# Fitting a minibinder to a DUF4433 protein

A surface that mixes hydrophobic side chains, charges of both signs and exposed backbone poses an awkward chemical problem. A binder has to cover the greasy parts while finding partners for the polar groups it takes away from water. The target here, a DUF4433 domain-containing protein from Alphaproteobacteria, presents such a surface to a 63-residue helical minibinder.

Target sequence: MKLYHYTQEIYLEKIMEDGFLRAEEIDSVIPNVVWLTSEKFVPNICRPQDHSVSPPRFSDVKFHRFVFDSRDSSIRRWAFFRRKIKGAREEIDALEGKALEMKDNPKKWYVAEVPLKVSAHESAQTDPDYNFFVEGSGAINFFAP

Starting binder sequence: MPNYTPEELLAVVEERLAKYGPGLSPDAVERVRRILRVYVQVLSNVTPEMLDREVKELLALAG

In silico complex, binder last:
């Protein structure tokens, strides 16, 4: 099964120069990992938001994705990996809750505990059917173009 | 859109906790801090504007 690491086009050159996808090194209750997903569209929690307008909208930026295989021994399911993280249940629930609010699916998340050598990359698409940003207004339009 | 380093975003987290946290227990503030550090760690496009909203929302829930 294909797994993807999504990134904005603005970061692509630096990633290719480095040759590896690396975790951010931050002191946190969650181990520093490289994130991947089986999702075919850019996850909505990865998309920059423009709050200078009302209602807010996603910024119009280009994405790319690096392609990996789920059989890679360095890659684990997030749902399995998270069981090993002690004392972080509230933080994990908050993170996954944020994703669910954005209509992302944390069950499709995967992690690597080591840097991943850069793979073939391709242009990535955002979900054309996602109607974003019903912030408290009740102006939810799941079905409008 | 400006690129922010993790260090810059974590500094914003501390600034906003200091601004909005007075009146809440140290435990409540610490729980919110831990969640926000995870957001900075995991979410790829956190901005100071997002952090301002999230600090307020999370402190309201923790209080």
């Amino acid at each position: 099964m294909k797994l993807y690491h999504y990134t904005q086009e603005i970061y692509l050159e630096k990633i290719m120069e480095d040759g590896f996808l690396r975790a951010e090194e931050i002191d946190s209750v969650i181990p520093n990992v490289v994130w991947l997903t089986s999702e075919k569209f850019v996850p909505n929690i990865c998309r920059p938001q423009d709050h200078s307008v009302s209602p807010p909208r996603f910024s119009d930026v280009k994405f790319h994705r690096f392609v990996f295989d789920s059989r890679d021994s360095s890659i684990r399911r997030w749902a399995f990996f998270r069981r090993k993280i002690k004392g972080a249940r509230e933080e994990i629930d908050a993170l996954e809750g944020k994703a669910l609010e954005m209509k992302d699916n944390p069950k499709k998340w995967y992690v690597a505990e080591v840097p991943l050598k850069v793979s073939a990359h391709e242009s990535a698409q955002t979900d054309p059917d996602y109607n974003f940003f019903v912030e408290g207004s009740g102006a939810i339009n799941f079905f409008a173009p | 859109m400006p690129n922010y380093t993790p260090e810059e975003l974590l500094a914003v987290v501390e600034e906003r906790l200091a601004k909005y946290g007075p009146g809440l227990s140290p435990d409540a503030v610490e729980r919110v801090r831990r969640i926000l550090r995870v957001y900075v760690q995991v979410l790829s496009n956190v901005t100071p504007e997002m952090l301002d909203r999230e600090v307020k929302e999370l402190l309201a829930l923790a209080g």

All structures and all effects of mutation described here are computed predictions, not measurements.

The binder's second helix lies between a target helix bearing Glu91, Ala94, Leu95 and Lys98 and a target loop running from Ile26 to Asn32. The binder's next loop and third helix approach target residues Ile45 to His51. Every mutation is in the binder, and each variant is compared with its parent, the best design so far.

## 1. Positions 34 and 39

Which better describes the variant with methionine in place of Arg34 and alanine in place of Tyr39: a stronger predicted binder than the parent, or a weaker one?

A much weaker one, with no reliably modelled placement. In the parent, Arg34 forms a salt bridge with target Glu91 and a hydrogen bond to the backbone of target Gly87, while Tyr39 rests on target Ala94 and Lys98. Methionine lacks the charge and alanine the ring, so either loss could be responsible.

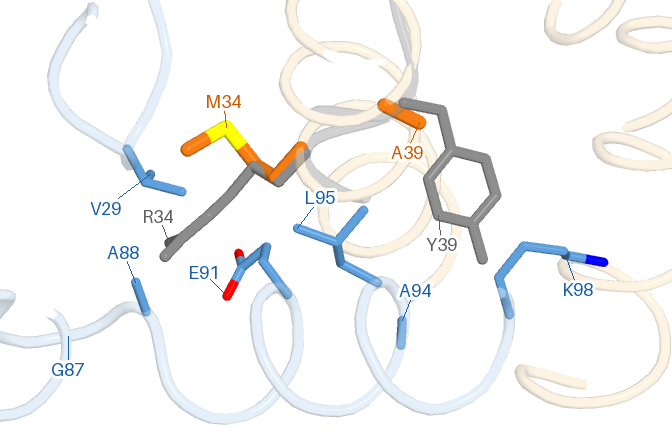
Methionine in place of Arg34 and alanine in place of Tyr39 are overlaid on the parent's pose, with old side chains gray, new ones orange and target residues, including Glu91 and Lys98, blue. Only one of the repeated predictions is pictured each time, with dashes for its possible hydrogen bonds; the discussion ignores those that don't recur across predictions.

## 2. Position 34

How does tyrosine in place of Arg34 affect recognition of the target?

Predicted recognition suffers badly, and no dependable binding arrangement emerges. This time the arginine is the only residue changed. Tyrosine can donate a hydrogen bond but offers no positive charge to target Glu91, which suggests that the salt bridge matters.

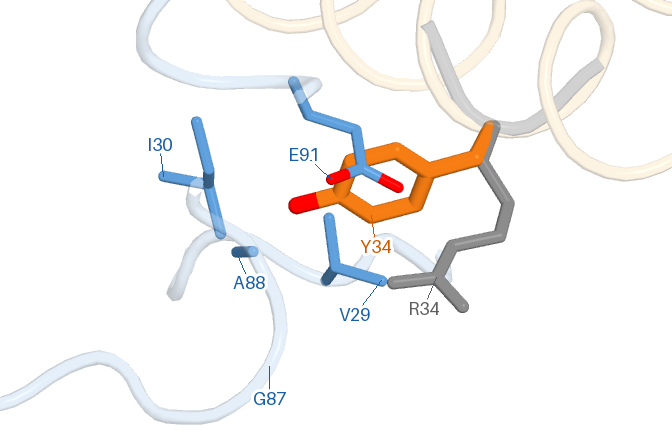
Tyrosine in place of Arg34 is overlaid on the parent's pose near target Gly87 and Glu91.

## 3. Positions 37 and 40

Is the binder improved by glutamine in place of Arg37 together with glycine in place of Val40?

It appears not; predicted binding worsens sharply and the placement becomes uncertain. The parent's Arg37 hydrogen-bonds to the backbone of target Asp27, while Val40 only grazes target Ile26. Glutamine may fall short of that backbone, or glycine may loosen the helix; the two effects cannot be separated.

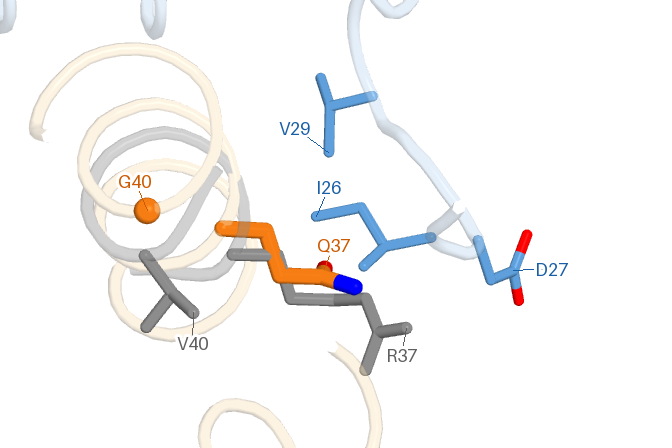
Glutamine in place of Arg37 and glycine in place of Val40 appear beside target Ile26 and Asp27.

## 4. Positions 39 and 43

What is the verdict on phenylalanine in place of Tyr39 with methionine in place of Leu43?

Favourable: predicted binding improves, and this variant becomes the parent. Phe39 keeps the ring's contacts with target Ala94 and Lys98 and adds Leu95. Met43 still meets target Ile45, as leucine does, but also reaches Leu95 and Lys98.

Nearby, binder Ser44 and Asn45 gain hydrogen bonds to the target backbone, although binder Arg53 leaves target His51. Fuller coverage of the hydrophobic patch plausibly helps, but neither mutation can be credited alone.

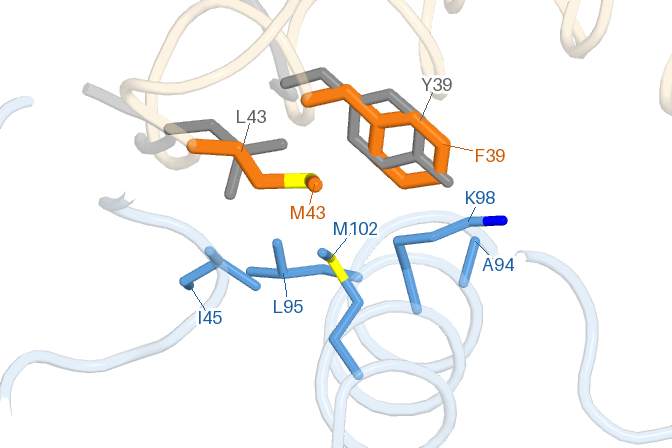
Phenylalanine in place of Tyr39 and methionine in place of Leu43 appear with target Ile45, Leu95 and Lys98.

## 5. Positions 40 and 44

Do isoleucine in place of Val40 and glutamine in place of Ser44 give the target a stronger partner than the parent?

No, a roughly equivalent one in the prediction, so neither is kept. Ile40 sits more fully against target Ile26, while binder Pro6 loses its contact there. Gln44 leans on target Cys46 but gives up serine's hydrogen bonds to the backbone of target Ile45 and Cys46. The gains and losses may cancel.

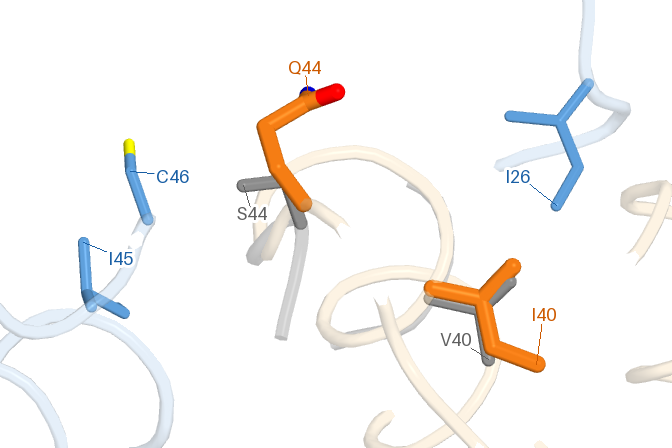
Glutamine in place of Ser44 and isoleucine in place of Val40 appear with target Ile26, Ile45 and Cys46.

## 6. Position 38

How does isoleucine in place of Val38 change predicted affinity for the target?

It probably lowers it greatly, and the complex is no longer modelled with confidence. Val38 nestles among target Ile30, Glu91 and Leu95, where loop and helix meet. Isoleucine is just one methylene group larger, so the likely lesson is that this space has no room to spare.

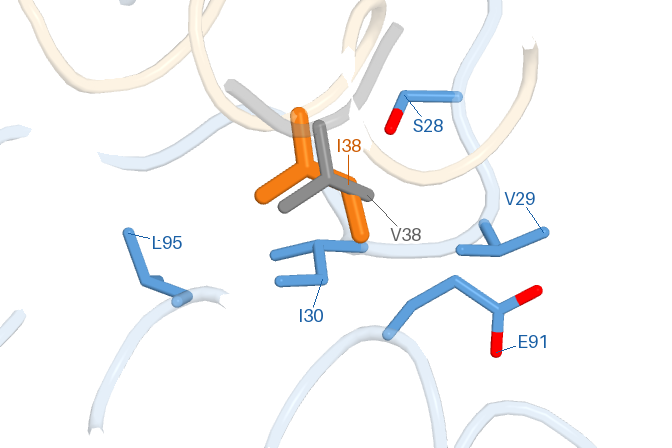
Isoleucine in place of Val38 is shown among target Ile30, Glu91 and Leu95.

## 7. Position 53

Which better describes the variant with lysine in place of Arg53: a stronger predicted binder than the parent, or a weaker one?

Neither; it is predicted to bind about equally, and the parent stays. Arg53 pairs with target Glu135 but also lies near the positive charge of target Lys98. Lys53 merely brushes target Gly136. Shedding an attraction together with a repulsion may leave little net change.

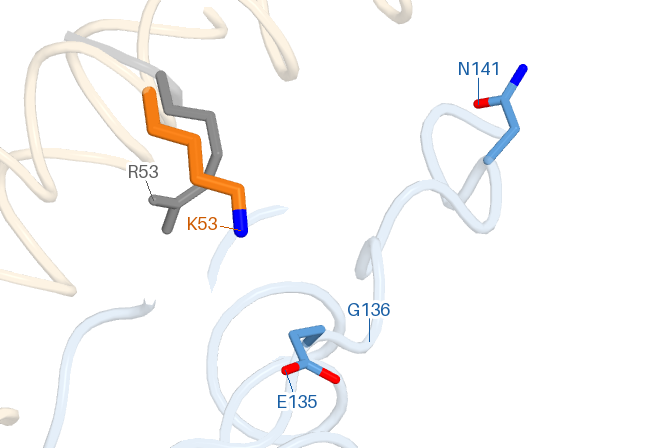
Lysine in place of Arg53 is shown near target Glu135 and Gly136.

## 8. Position 54

What does arginine in place of Glu54 do to recognition of the target?

Modelled recognition suffers severely, leaving no trustworthy bound structure. Glu54, on the binder's third helix, forms a salt bridge with target Lys98. Reversing its charge presumably turns that attraction into repulsion.

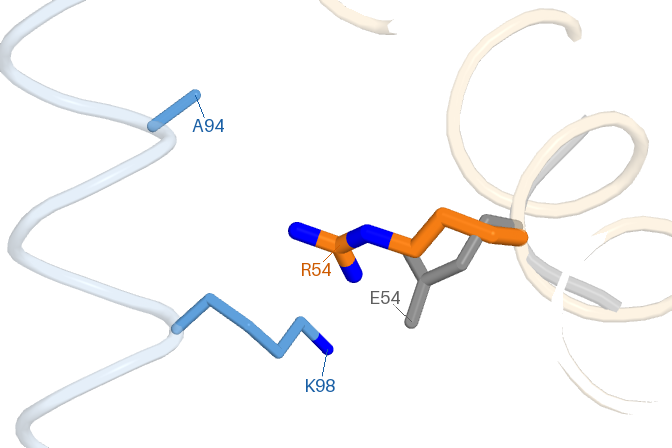
Arginine in place of Glu54 is overlaid on the parent's pose beside target Ala94 and Lys98.

## 9. Positions 45 and 49

Is the binder improved by glycine in place of Asn45 and arginine in place of Glu49?

It appears not; computed binding is far worse, with the binder's position unresolved. The parent's Asn45 hydrogen-bonds to the backbone of target Asn44, Ile45 and Arg47, and its Glu49 lies against target His51. Glycine removes a hydrogen-bonding side chain and arginine reverses a charge, and either could do the damage.

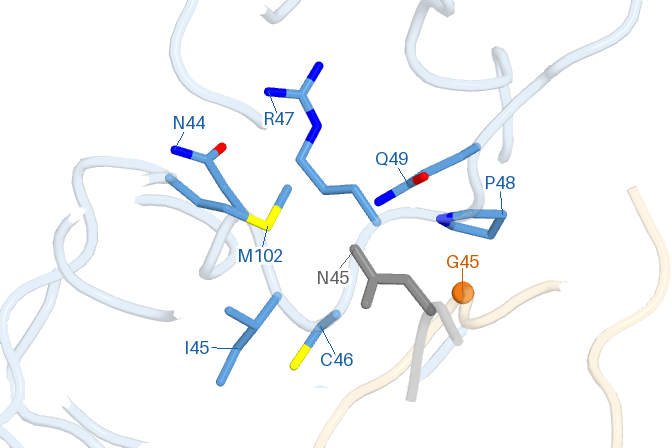
Glycine in place of Asn45 is overlaid on the parent's pose along target Asn44 to Gln49.

## 10. Positions 39 and 54

What is the verdict on alanine in place of Phe39 with aspartate in place of Glu54?

Unfavourable, with much weaker predicted binding and no convincing placement. Both parent residues engage target Lys98, Phe39 through packing and Glu54 through charge. Alanine would also uncover target Ala94 and Leu95, while aspartate keeps the charge on a shorter arm. Their shares of the loss are unknown.

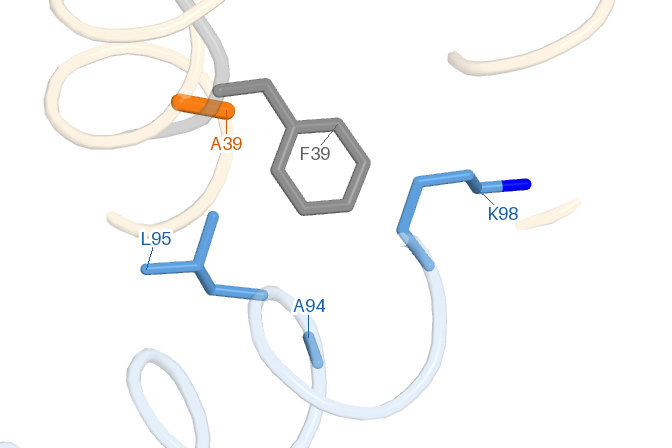
Alanine in place of Phe39 is overlaid on the parent's pose by target Ala94, Leu95 and Lys98.

## 11. Position 41

Does methionine in place of Gln41 give the target a stronger partner than the parent?

No, it is expected to give a far weaker one. Gln41 hydrogen-bonds to target Ser28, Asn32 and the backbone of Ile30. Met41 touches target Ile26 and Asn32 but makes none of those bonds, and binder Ser44 loses its own. Methionine is similar in size, so the missing amide is the likely cause.

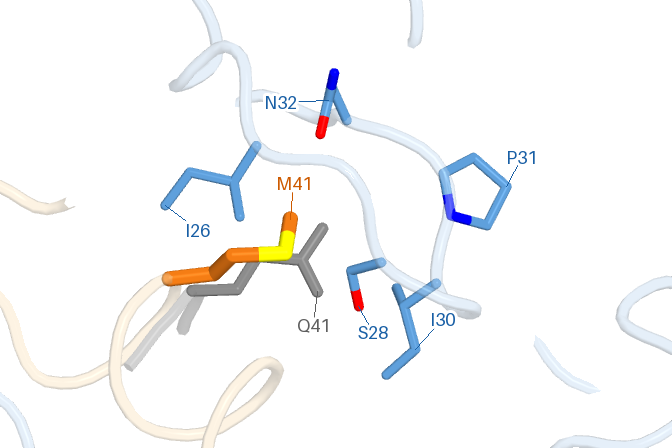
Methionine in place of Gln41 appears with target Ile26, Ser28, Ile30 and Asn32.

## 12. Position 47

How does aspartate in place of Thr47 change predicted affinity for the target?

It probably raises it greatly, and this variant becomes the parent. Thr47, in the loop before the binder's third helix, hardly reaches target Gln49 and His51. Asp47 settles against that histidine and hydrogen-bonds to it, a natural pairing of a carboxylate acceptor with a ring NH donor.

Binder Asn3 and Asn45 also gain hydrogen bonds, to target Tyr11 and Gln49 respectively, while binder Ser44 loses its bond to target Cys46. The new link to histidine may help hold the loop in position.

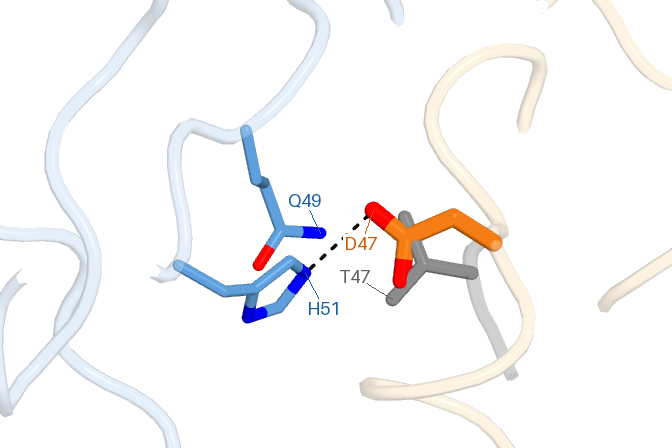
Aspartate in place of Thr47 is shown beside target Gln49 and His51.

## 13. Positions 35 and 47

Which better describes the variant with threonine in place of Ile35 and tryptophan in place of Asp47: a stronger predicted binder than the parent, or a weaker one?

A much weaker one, modelled in a shifted position. Ile35 fits against target Glu91, Ala94 and Phe143, whereas Thr35 only skims the first two. Trp47 spreads over target Gln49, His51 and Phe133 but lacks the hydrogen bond to histidine. Its extra surface apparently cannot offset the combined losses.

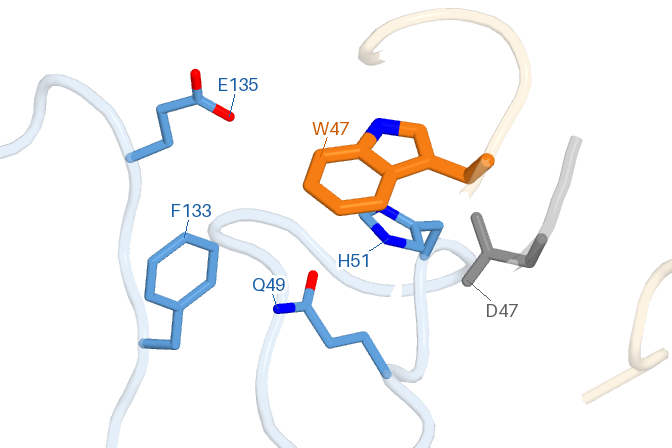
Tryptophan in place of Asp47 appears with target Gln49, His51 and Phe133.

## 14. Position 44

How well does the binder recognise the target with glycine in place of Ser44?

Predicted recognition suffers. Ser44 makes a backbone-to-backbone hydrogen bond with target Ile45. Gly44 holds no consistent contact, and neighbouring Met43 slips off target Leu95 and Met102. The earlier variant carrying Gln44 also lacks that bond without evident cost, so glycine's flexibility is the more plausible explanation.

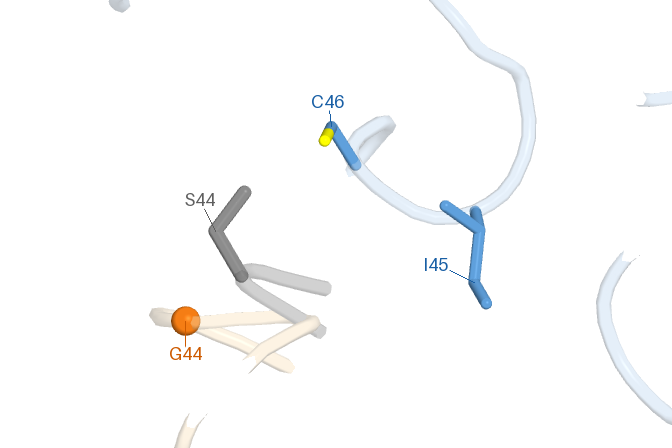
Glycine in place of Ser44 is shown next to target Ile45 and Cys46.

## 15. Position 49

Is the binder improved by arginine in place of Glu49 on its own?

It appears not; predicted binding worsens greatly. Arg49 keeps glutamate's contact with target His51 and adds Ser52, so its own contacts do not explain the result. Elsewhere, binder Asp47 comes close to the like-charged target Asp50, and binder Phe39 and Met43 both lose target Leu95. The harm may therefore be indirect.

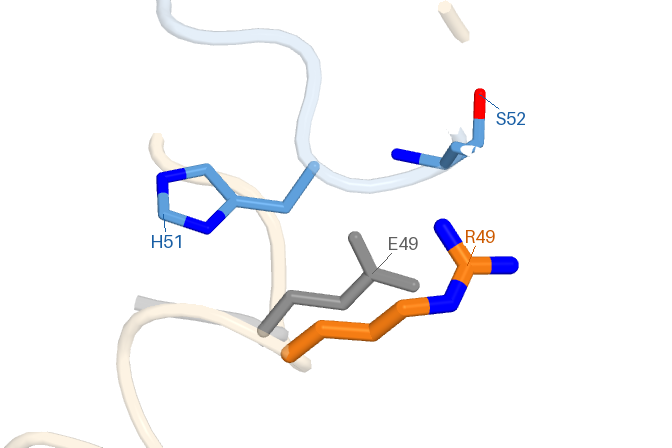
Arginine in place of Glu49 appears beside target His51 and Ser52.

## 16. Positions 34 and 49

What is the verdict on phenylalanine in place of Arg34 with aspartate in place of Glu49?

Unfavourable: computed binding is far weaker, and the binder cannot be placed reliably. Phenylalanine cannot reproduce arginine's polar bonds to target Gly87 and Glu91, which fits the other results at position 34. Shortening the acid that rests on target His51 may also contribute.

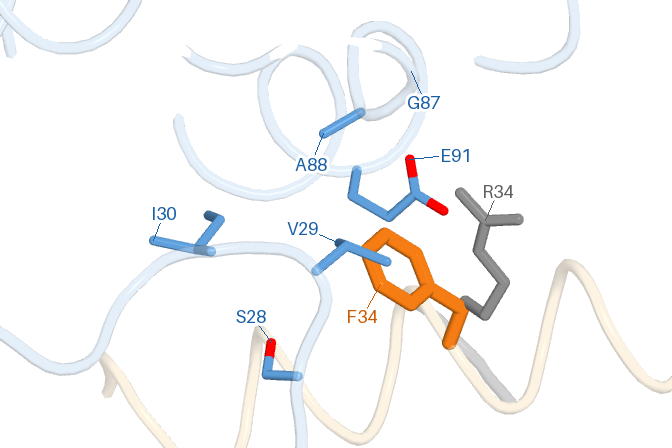
Phenylalanine in place of Arg34 is overlaid on the parent's pose near target Gly87 and Glu91.

## 17. Position 42

Does arginine in place of Val42 give the target a stronger partner than the parent?

No, a far weaker one by prediction. Val42 sits against the hydrophobic target residues Trp35 and Leu95. Arg42 loses the tryptophan and hydrogen-bonds to target Ser28 and the backbone of Ile30, both partners of binder Gln41 in the parent. The binder shifts, suggesting that the long, charged side chain makes its bonds at the expense of overall fit.

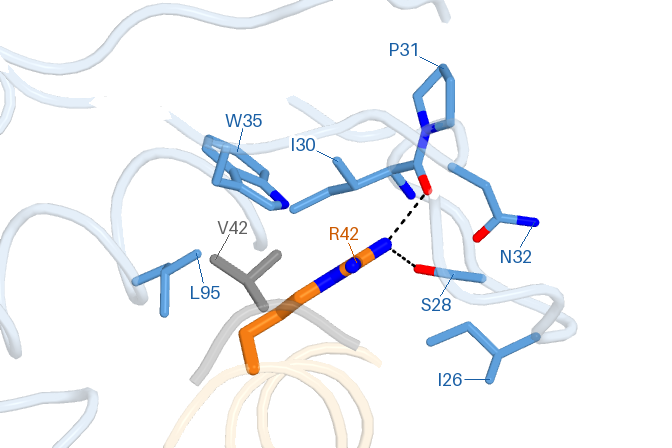
Arginine in place of Val42 is shown among target Ser28, Ile30, Trp35 and Leu95.

## 18. Positions 3 and 47

How do tyrosine in place of Asn3 and glutamate in place of Asp47 change predicted affinity for the target?

They probably lower it a great deal. Tyr3 still touches target Tyr11 but lacks asparagine's hydrogen bond. Glu47 loses aspartate's bond to target His51 and makes only glancing contacts, while binder Met43 loses target Leu95 and Met102. Length may matter as well as charge at position 47, though the paired mutation leaves this uncertain.

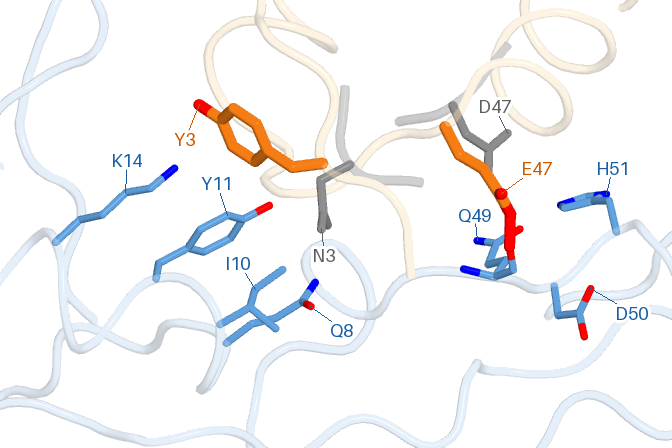
Tyrosine in place of Asn3 and glutamate in place of Asp47 appear with target Tyr11, Asp50 and His51.

## What this target wants from a binder

The best design is variant 12, predicted to bind far better than the start. It carries phenylalanine in place of Tyr39, methionine in place of Leu43 and aspartate in place of Thr47.

Final binder sequence: MPNYTPEELLAVVEERLAKYGPGLSPDAVERVRRILRVFVQVMSNVDPEMLDREVKELLALAG

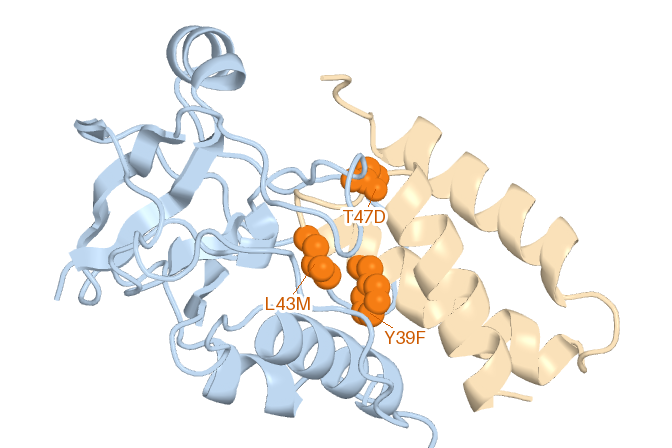
The whole final complex shows the target in pale blue and the binder in pale orange, with side chains that differ from the start as orange spheres.

The predictions favour a closely fitted hydrophobic centre around target Leu95. Binder positions 38 and 42 suit compact valines, and phenylalanine at 39 together with methionine at 43 extends the coverage. Binder Ile35 adjoins this patch, though its contribution is never isolated.

Around that centre, they favour precisely matched polar groups on the binder: Arg34 for target Glu91, Glu54 for target Lys98, the Gln41 amide for the target loop around Ser28, and the short acid Asp47 for target His51. Glutamate is preferred to arginine at binder position 49. Binder Arg37 and Asn45 bond to target backbone and seem worth keeping, on the evidence of paired mutations only. Positions 40 and 53 appear to tolerate conservative changes.

The predictions disfavour extra bulk at the central valines, uncharged replacements for Arg34, charge reversal at 49 or 54, glycine in the binder's contacting loop, and a hydrophobic side chain where Gln41 supplies hydrogen bonds.